Engineer: This helical site on Integrator complex subunit 8 mixes aromatic rings with charged side chains, so a binder has to cover greasy surface without stranding polar groups.

The target sequence is: MTSNSLSLFTSSATNQYSAALHYYLQAGAVCSDFFNKAVPPDVYTDQVIKRMIKCCSLLNCHTQVAILCQFLREIDYKTAFKSLQEQNSHDAMDSYYDYIWDVTILEYLTYLHHKRGETDKRQIAIKAIGQTELNASNPEEVLQLAAQRRKKKFLQAMAKLYF

The starting nanobody is: QVQLVESGGGLVQAGGSLTLSCVASGRDFDLLAMGWFRQAPGKEREFVAAISWSNGRTNYADSVKGRFTISRDDAKNTVYLQMNSLKPEETAVYYCAAFPGSGAIYIPEIAEYWGQGTQVTVSS

In silico complex, binder last:
């Protein structure tokens, strides 16, 4: 099995999944000058991102799962929404709005917080949708820069958790 | 609970026009992306048009661009589909659907609500 096929771990399964995430994050960090540049697409392929998502899911880090879904070429909204519904996530991320660049996910969060009566969080999600850099009428370059800033922040935060 | 009720279907000649309406009962309409889908006999349900709630952005299937227009009136909890220059192959049951985000329109399994459908028949 290659190192990219870390689907089976023995005793202390949480250690195995954390170790796999460390490996993927280390590979990304080496190829990006510690995330100061975009990680090359041939390093963070959809297959690698799906493996990272699986590891985070098995660690019950559902916020990390939802954010990683945005890294896929076609965003996996089904997985992202299911993960955002989880109320007992183990990940210790601060506000996850700092790591979201996709408007559909922000629309979902607005709807979710509304259904739960979470007025303060609903307002935060509405405010996040209103950020000028995320406006769909922006040039593609502006949208890509906004996404890259959030990717960098997220990957640096993940490295602090798993290094 | 939200219920979606479509209306405005019927028989129309090729080249003609129809306006479909979808009225939502209940709360949350202004936080849902709304879409129209259609299903011809023996075919899979297919996307026609959608409109987001956050910025009013619209999306259309390539086959209907320039002929169909989706719009929404949040004060009336209603979404409309104006269909112009109708073709016989557009004969189908048209469904209104509500999604928790505009990008979710391509994943019918995560629709929050579906309407019962309205028949559109385009003759010769």
């Amino acid at each position: 099995m290659t190192s990219n096929s870390l689907s089976l771990f023995t005793s202390s399964a949480t250690n195995q999944y954390s170790a796999a995430l460390h490996y993927y994050l280390q590979a990304g960090a080496v190829c990006s000058d510690f995330f100061n540049k975009a990680v090359p697409p041939d390093v963070y392929t959809d297959q690698v991102i799906k493996r990272m998502i699986k590891c985070c899911s098995l660690l019950n880090c559902h916020t990390q799962v939802a954010i990683l879904c945005q890294f896929l070429r076609e965003i996996d909204y089904k997985t992202a929404f299911k993960s955002l519904q989880e109320q007992n996530s183990h990940d210790a991320m601060d506000s996850y709005y700092d790591y979201i660049w996709d408007v559909t996910i922000l629309e979902y969060l607005t709807y979710l917080h509304h259904k739960r009566g979470e007025t303060d969080k609903r307002q935060i999600a509405i405010k996040a949708i209103g950020q000028t850099e995320l406006n769909a009428s922006n040039p593609e370059e502006v949208l890509q820069l906004a996404a890259q800033r959030r990717k960098k922040k997220f990957l640096q935060a993940m490295a602090k958790l798993y290094f | 609970q939200v219920q979606l009720v479509e209306s405005g279907g019927g028989l129309v000649q090729a080249g003609g026009s129809l306006t479909l309406s979808c009225v939502a009962s209940g709360r949350d309409f202004d936080l849902l992306a709304m879409g129209w889908f259609r299903q011809a006999p023996g075919k899979e349900r297919e996307f026609v048009a959608a409109i987001s709630w956050s910025n009013g952005r619209t999306n259309y299937a390539d086959s209907v661009k320039g002929r169909f227009t989706i719009s929404r009136d949040d004060a009336k909890n209603t979404v409309y589909l104006q269909m112009n220059s109708l073709k016989p192959e557009e004969t189908a049951v048209y469904y209104c659907a509500a999604f928790p985000g505009s990008g979710a329109i391509y994943i019918p399994e995560i629709a929050e609500y579906w309407g019962q459908g309205t028949q559109v028949t385009v003759s010769s």

Analyst: Every structure and change in binding here is a computational prediction, not an observation. Numbering runs sequentially along each chain, not by an antibody scheme.

Engineer: In the binder's CDR3 loop, Glu112 lies against target Tyr111 and hydrogen-bonds to it. What does Glu112 to Val do?

Analyst: The modelled interface improves, making this the best design so far. The binder shifts, and valine nestles against target Tyr108, Tyr111 and Lys115, with a backbone hydrogen bond to the lysine. A compact nonpolar group probably suits those rings and the lysine's hydrocarbon stem.

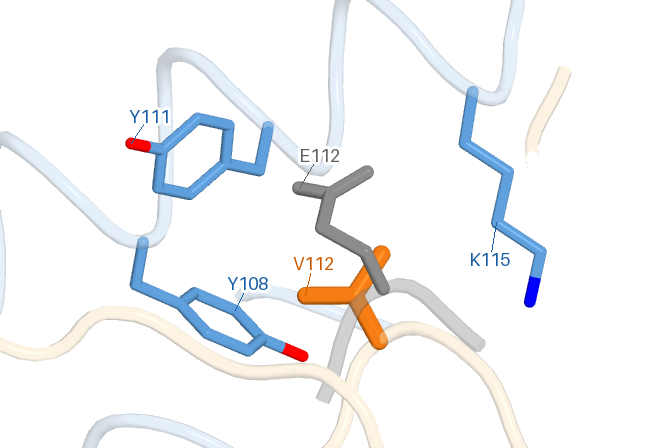
Glu112 to Val, with the old side chain gray, the new one orange, and target Tyr108, Tyr111 and Lys115 blue. These views use one predicted model apiece and draw its polar contacts as dashes; the text follows the consensus of the predictions, so the two can differ.

Engineer: Binder Ile110 touches target Phe81. Suppose Ile110 to Trp comes with Val112 to Glu, replacing that valine beside the tyrosines.

Analyst: The modelled interface deteriorates sharply, and no reliable pose emerges. Since the starting design accommodates Glu112, tryptophan's bulk is the likelier cause.

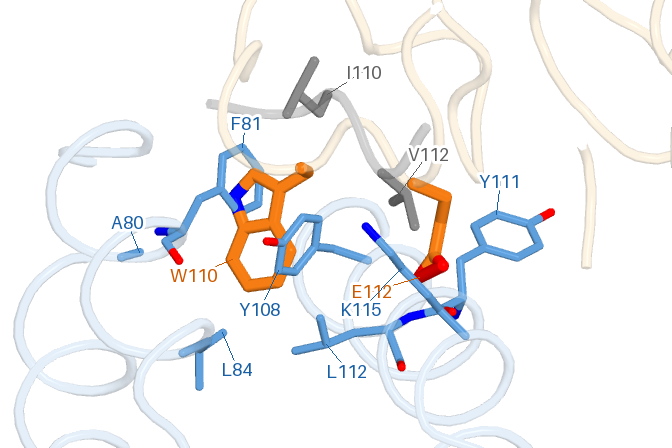
Ile110 to Trp and Val112 to Glu, near target Phe81, Tyr108, Tyr111 and Lys115.

Engineer: And Ile110 to Leu alone, at that same Phe81 contact?

Analyst: There is a large deterioration, with the binder's placement uncertain. Leucine matches isoleucine in size but branches differently, so shape seems to matter here.

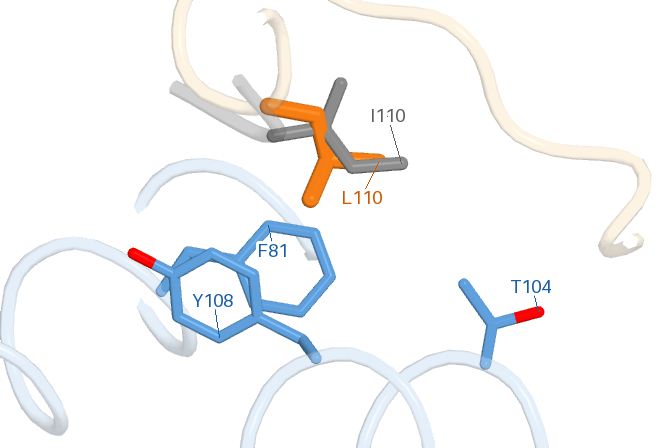
Ile110 to Leu, with target Phe81, Thr104 and Tyr108.

Engineer: Binder Arg27, in CDR1, grazes target His114, while Ser102 hydrogen-bonds to target Thr104 and Glu107. What about Arg27 to Tyr with Ser102 to His?

Analyst: The modelled interface deteriorates badly, leaving no dependable contacts to read. Histidine may not fit where the small hydroxyl sits, though either mutation could be responsible.

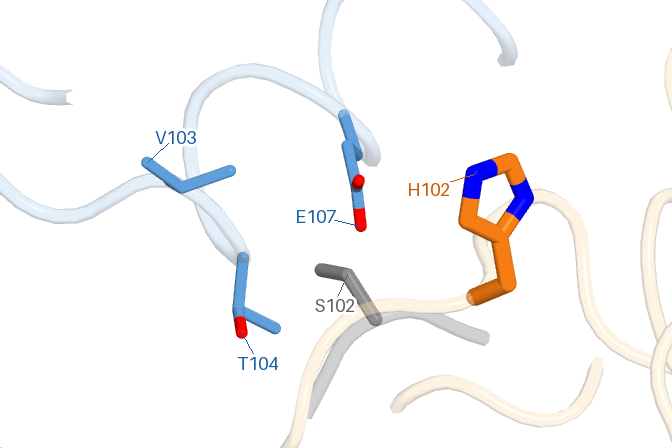
Ser102 to His, with target Val103, Thr104 and Glu107.

Engineer: Binder Ile105 rests on target Tyr77 and Thr104, and Val112 on Tyr108, Tyr111 and Lys115. How do Ile105 to Thr and Val112 to Met fare?

Analyst: Together they make the modelled interface much worse, and the pose is unresolved. Threonine offers less nonpolar surface and methionine needs more room, but this variant cannot separate those effects.

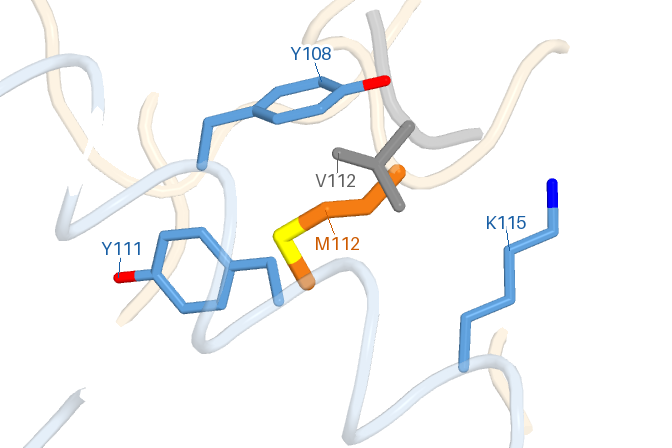
Val112 to Met, beside target Tyr108, Tyr111 and Lys115.

Engineer: Take Leu32 to Val with Ser102 to Asp. The leucine touches target Tyr111, and the serine bonds to Thr104 and Glu107.

Analyst: The deterioration is severe, with no trustworthy placement. Aspartate could repel target Glu107, and valine could fall short of the tyrosine.

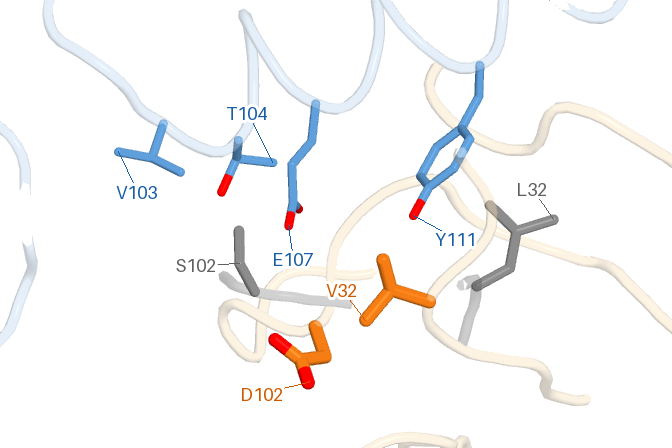
Leu32 to Val and Ser102 to Asp, with target Thr104, Glu107 and Tyr111.

Engineer: What about Ile105 to Thr with Ile107 to Phe? The former isoleucine meets target Tyr77 and Thr104, the latter Tyr77, Lys78 and Phe81.

Analyst: The modelled interface deteriorates greatly, and its geometry is uncertain. A rigid ring might crowd the target's aromatics, but the threonine could also account for the loss.

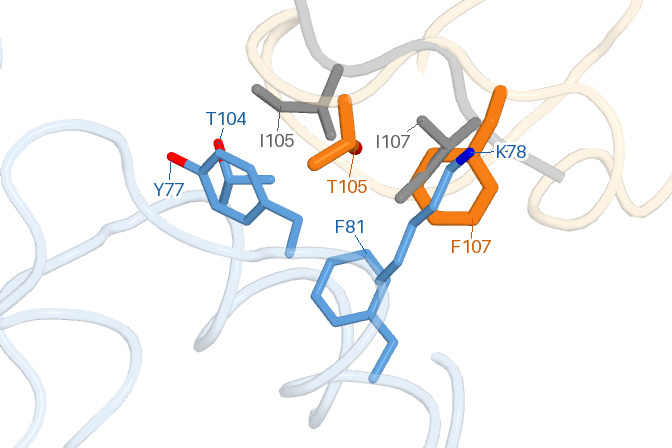
Ile105 to Thr and Ile107 to Phe, with target Tyr77, Lys78, Phe81 and Thr104.

Engineer: Then what does Ile105 to Thr do by itself, at target Tyr77 and Thr104?

Analyst: It is enough to cause a large deterioration. Threonine keeps Tyr77 but loses Thr104, and the binder shifts, parting its Leu31 from target Tyr111 and its Pro100 from target Glu107. Isoleucine's nonpolar bulk apparently helps seat the whole binder. This also means Met112 and Phe107 cannot be judged from their pairings with threonine.

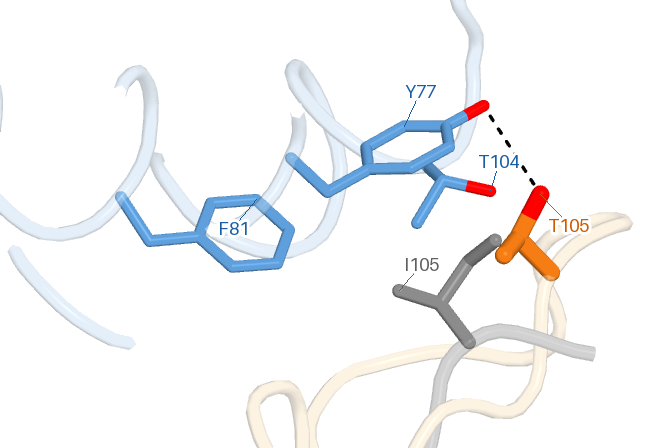
Ile105 to Thr, with target Tyr77, Phe81 and Thr104.

Engineer: Binder Leu31 meets target Tyr111 through packing and a backbone hydrogen bond, and binder Tyr113 leans on target Lys115. What follows from Leu31 to Asn with Tyr113 to Trp?

Analyst: The modelled interface improves greatly, and both join Val112 in the best design so far. Asparagine keeps the backbone bond, while touching and hydrogen-bonding to target Glu107. Tryptophan spans target Tyr111 and Lys115. Binder Phe29 also settles against target Tyr111 and His114, although binder Asp28 loses its bond to that histidine. An amide plausibly suits the carboxylate, and a broader ring covers more surface, but neither mutation earns the credit alone.

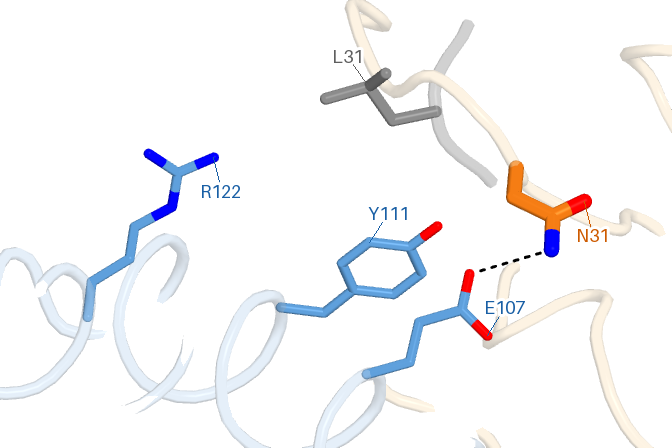
Leu31 to Asn, with target Glu107, Tyr111 and Arg122.

Engineer: With that phenylalanine now against target Tyr111 and His114, what does Phe29 to Leu do?

Analyst: The modelled interface deteriorates steeply. Leucine finds no lasting contact, and hydrogen bonds vanish between binder Asn31 and target Glu107, and between binder Gln1 and the target's His114 backbone. Binder Asp28 gains a salt bridge to target Arg122, and Trp113 reaches target His114, without compensating. The ring probably braces CDR1.

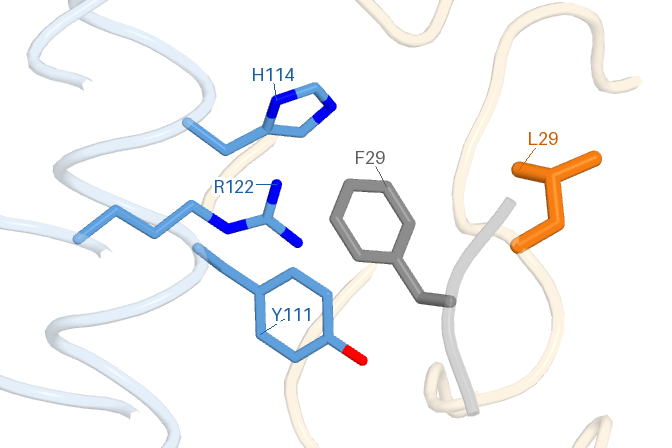
Phe29 to Leu, with target Tyr111, His114 and Arg122.

Engineer: Consider Ser102 to Asp with Trp113 to Asn. The serine bonds to target Thr104 and Glu107, and the tryptophan covers Tyr111 and Lys115.

Analyst: A heavy deterioration follows, without a credible pose. Charge repulsion and lost aromatic surface are both plausible. Every variant replacing Ser102 fares poorly, but each carries another mutation.

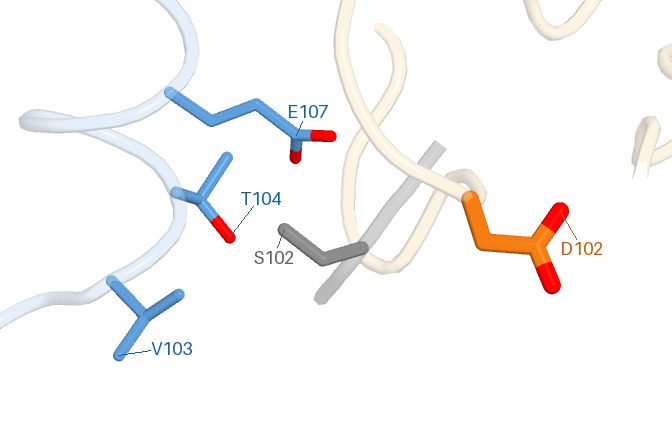
Ser102 to Asp, with target Val103, Thr104 and Glu107.

Engineer: Binder Pro100 sits against target Glu107, Tyr108 and Tyr111, while Gly103 just brushes target Thr104. What of Pro100 to Ala with Gly103 to Leu?

Analyst: The modelled interface deteriorates markedly, and the binder has no clear position. Proline restricts the backbone and glycine permits unusual turns, so losing either might reshape CDR3.

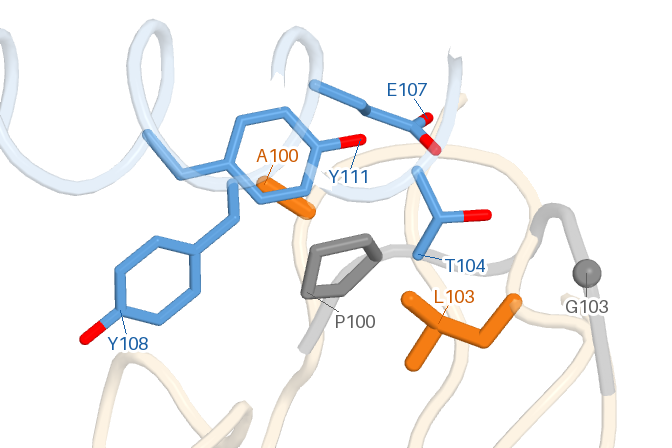
Pro100 to Ala and Gly103 to Leu, with target Thr104, Glu107, Tyr108 and Tyr111.

Engineer: Binder Glu109 lies along target Lys78, Phe81 and Lys82, with a backbone hydrogen bond to Gln85. How does Glu109 to Trp fare?

Analyst: Far worse than the best design so far, with no settled pose in the prediction. Tryptophan adds bulk and removes a negative charge that probably complements the lysines.

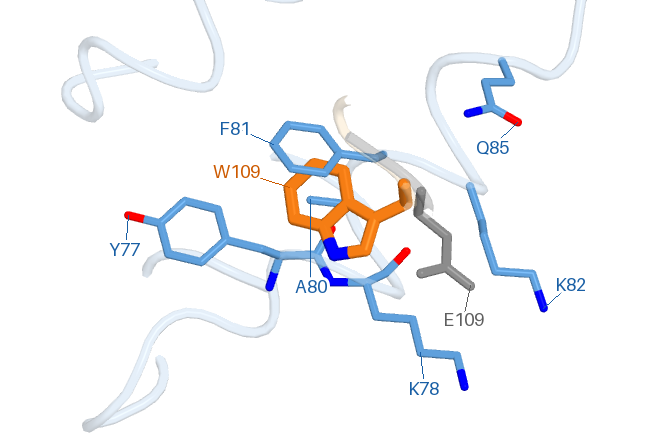
Glu109 to Trp, with target Lys78, Phe81, Lys82 and Gln85.

Engineer: And Leu32 to Phe with Ile107 to Trp? The leucine has packing and a backbone bond with target Tyr111, and the isoleucine touches Tyr77, Lys78 and Phe81.

Analyst: The modelled interface deteriorates strongly, and the new contacts cannot be assigned. Either larger ring may overfill its space.

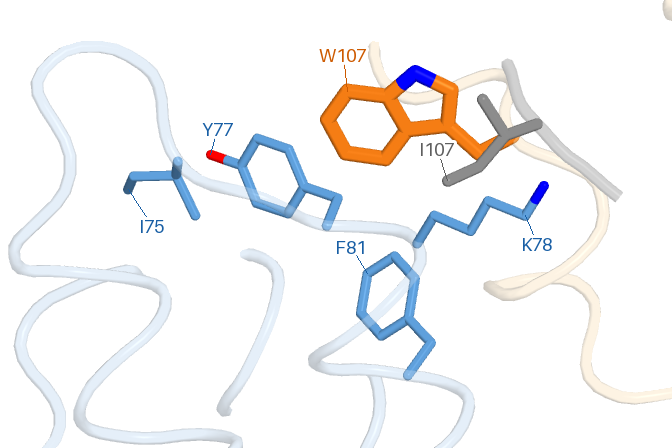
Ile107 to Trp, with target Tyr77, Lys78 and Phe81.

Engineer: Binder Asn31 hydrogen-bonds to target Glu107 and has that backbone bond to Tyr111. What happens with Asn31 to Lys?

Analyst: The modelled interface deteriorates severely and yields no convincing pose, despite the nearby negative charge. The contacts do not explain why. Since leucine and asparagine are both accommodated, lysine may be too long or too costly to bury.

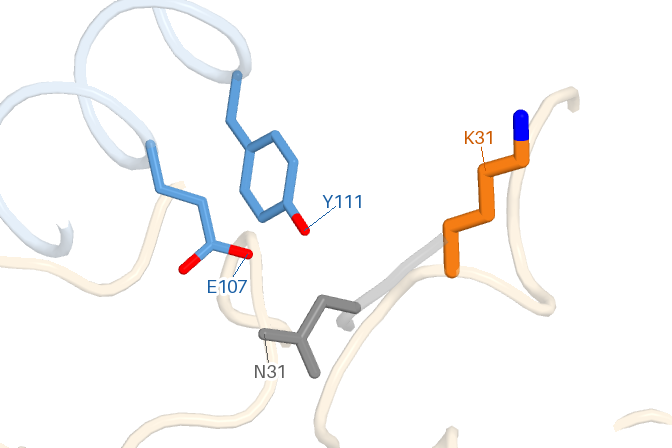
Asn31 to Lys, with target Glu107 and Tyr111.

Engineer: Which design is best overall?

Analyst: The one carrying Glu112 to Val, Leu31 to Asn and Tyr113 to Trp. Its modelled interface is far better than the starting one and is predicted with confidence.

Its sequence is: QVQLVESGGGLVQAGGSLTLSCVASGRDFDNLAMGWFRQAPGKEREFVAAISWSNGRTNYADSVKGRFTISRDDAKNTVYLQMNSLKPEETAVYYCAAFPGSGAIYIPEIAVWWGQGTQVTVSS

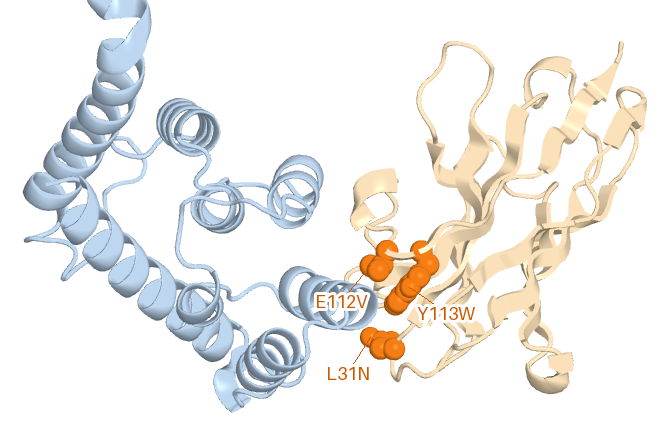
The final complex, with the target pale blue, the binder pale orange and the mutated side chains as orange spheres.

Engineer: So what does this target want from a binder?

Analyst: The predictions favor nonpolar cover around target Tyr111: compact side chains at binder Leu32, Pro100 and Val112, and rings at Phe29 and Trp113. Across target Tyr77 and Phe81, they favor the branched shapes of binder Ile105, Ile107 and Ile110. Polar partners complete the fit, with the binder's small, neutral Asn31 and Ser102 at target Glu107, and its acidic Glu109 beside target Lys78 and Lys82.

Single mutations argue against shrinking binder Phe29, making Ile105 polar, rebranching Ile110, or placing lysine at 31, tryptophan at 109 or glutamate at 112. Paired mutations suggest, less firmly, avoiding large rings at binder positions 32, 107 and 110, and leaving Pro100, Ser102 and Gly103 intact.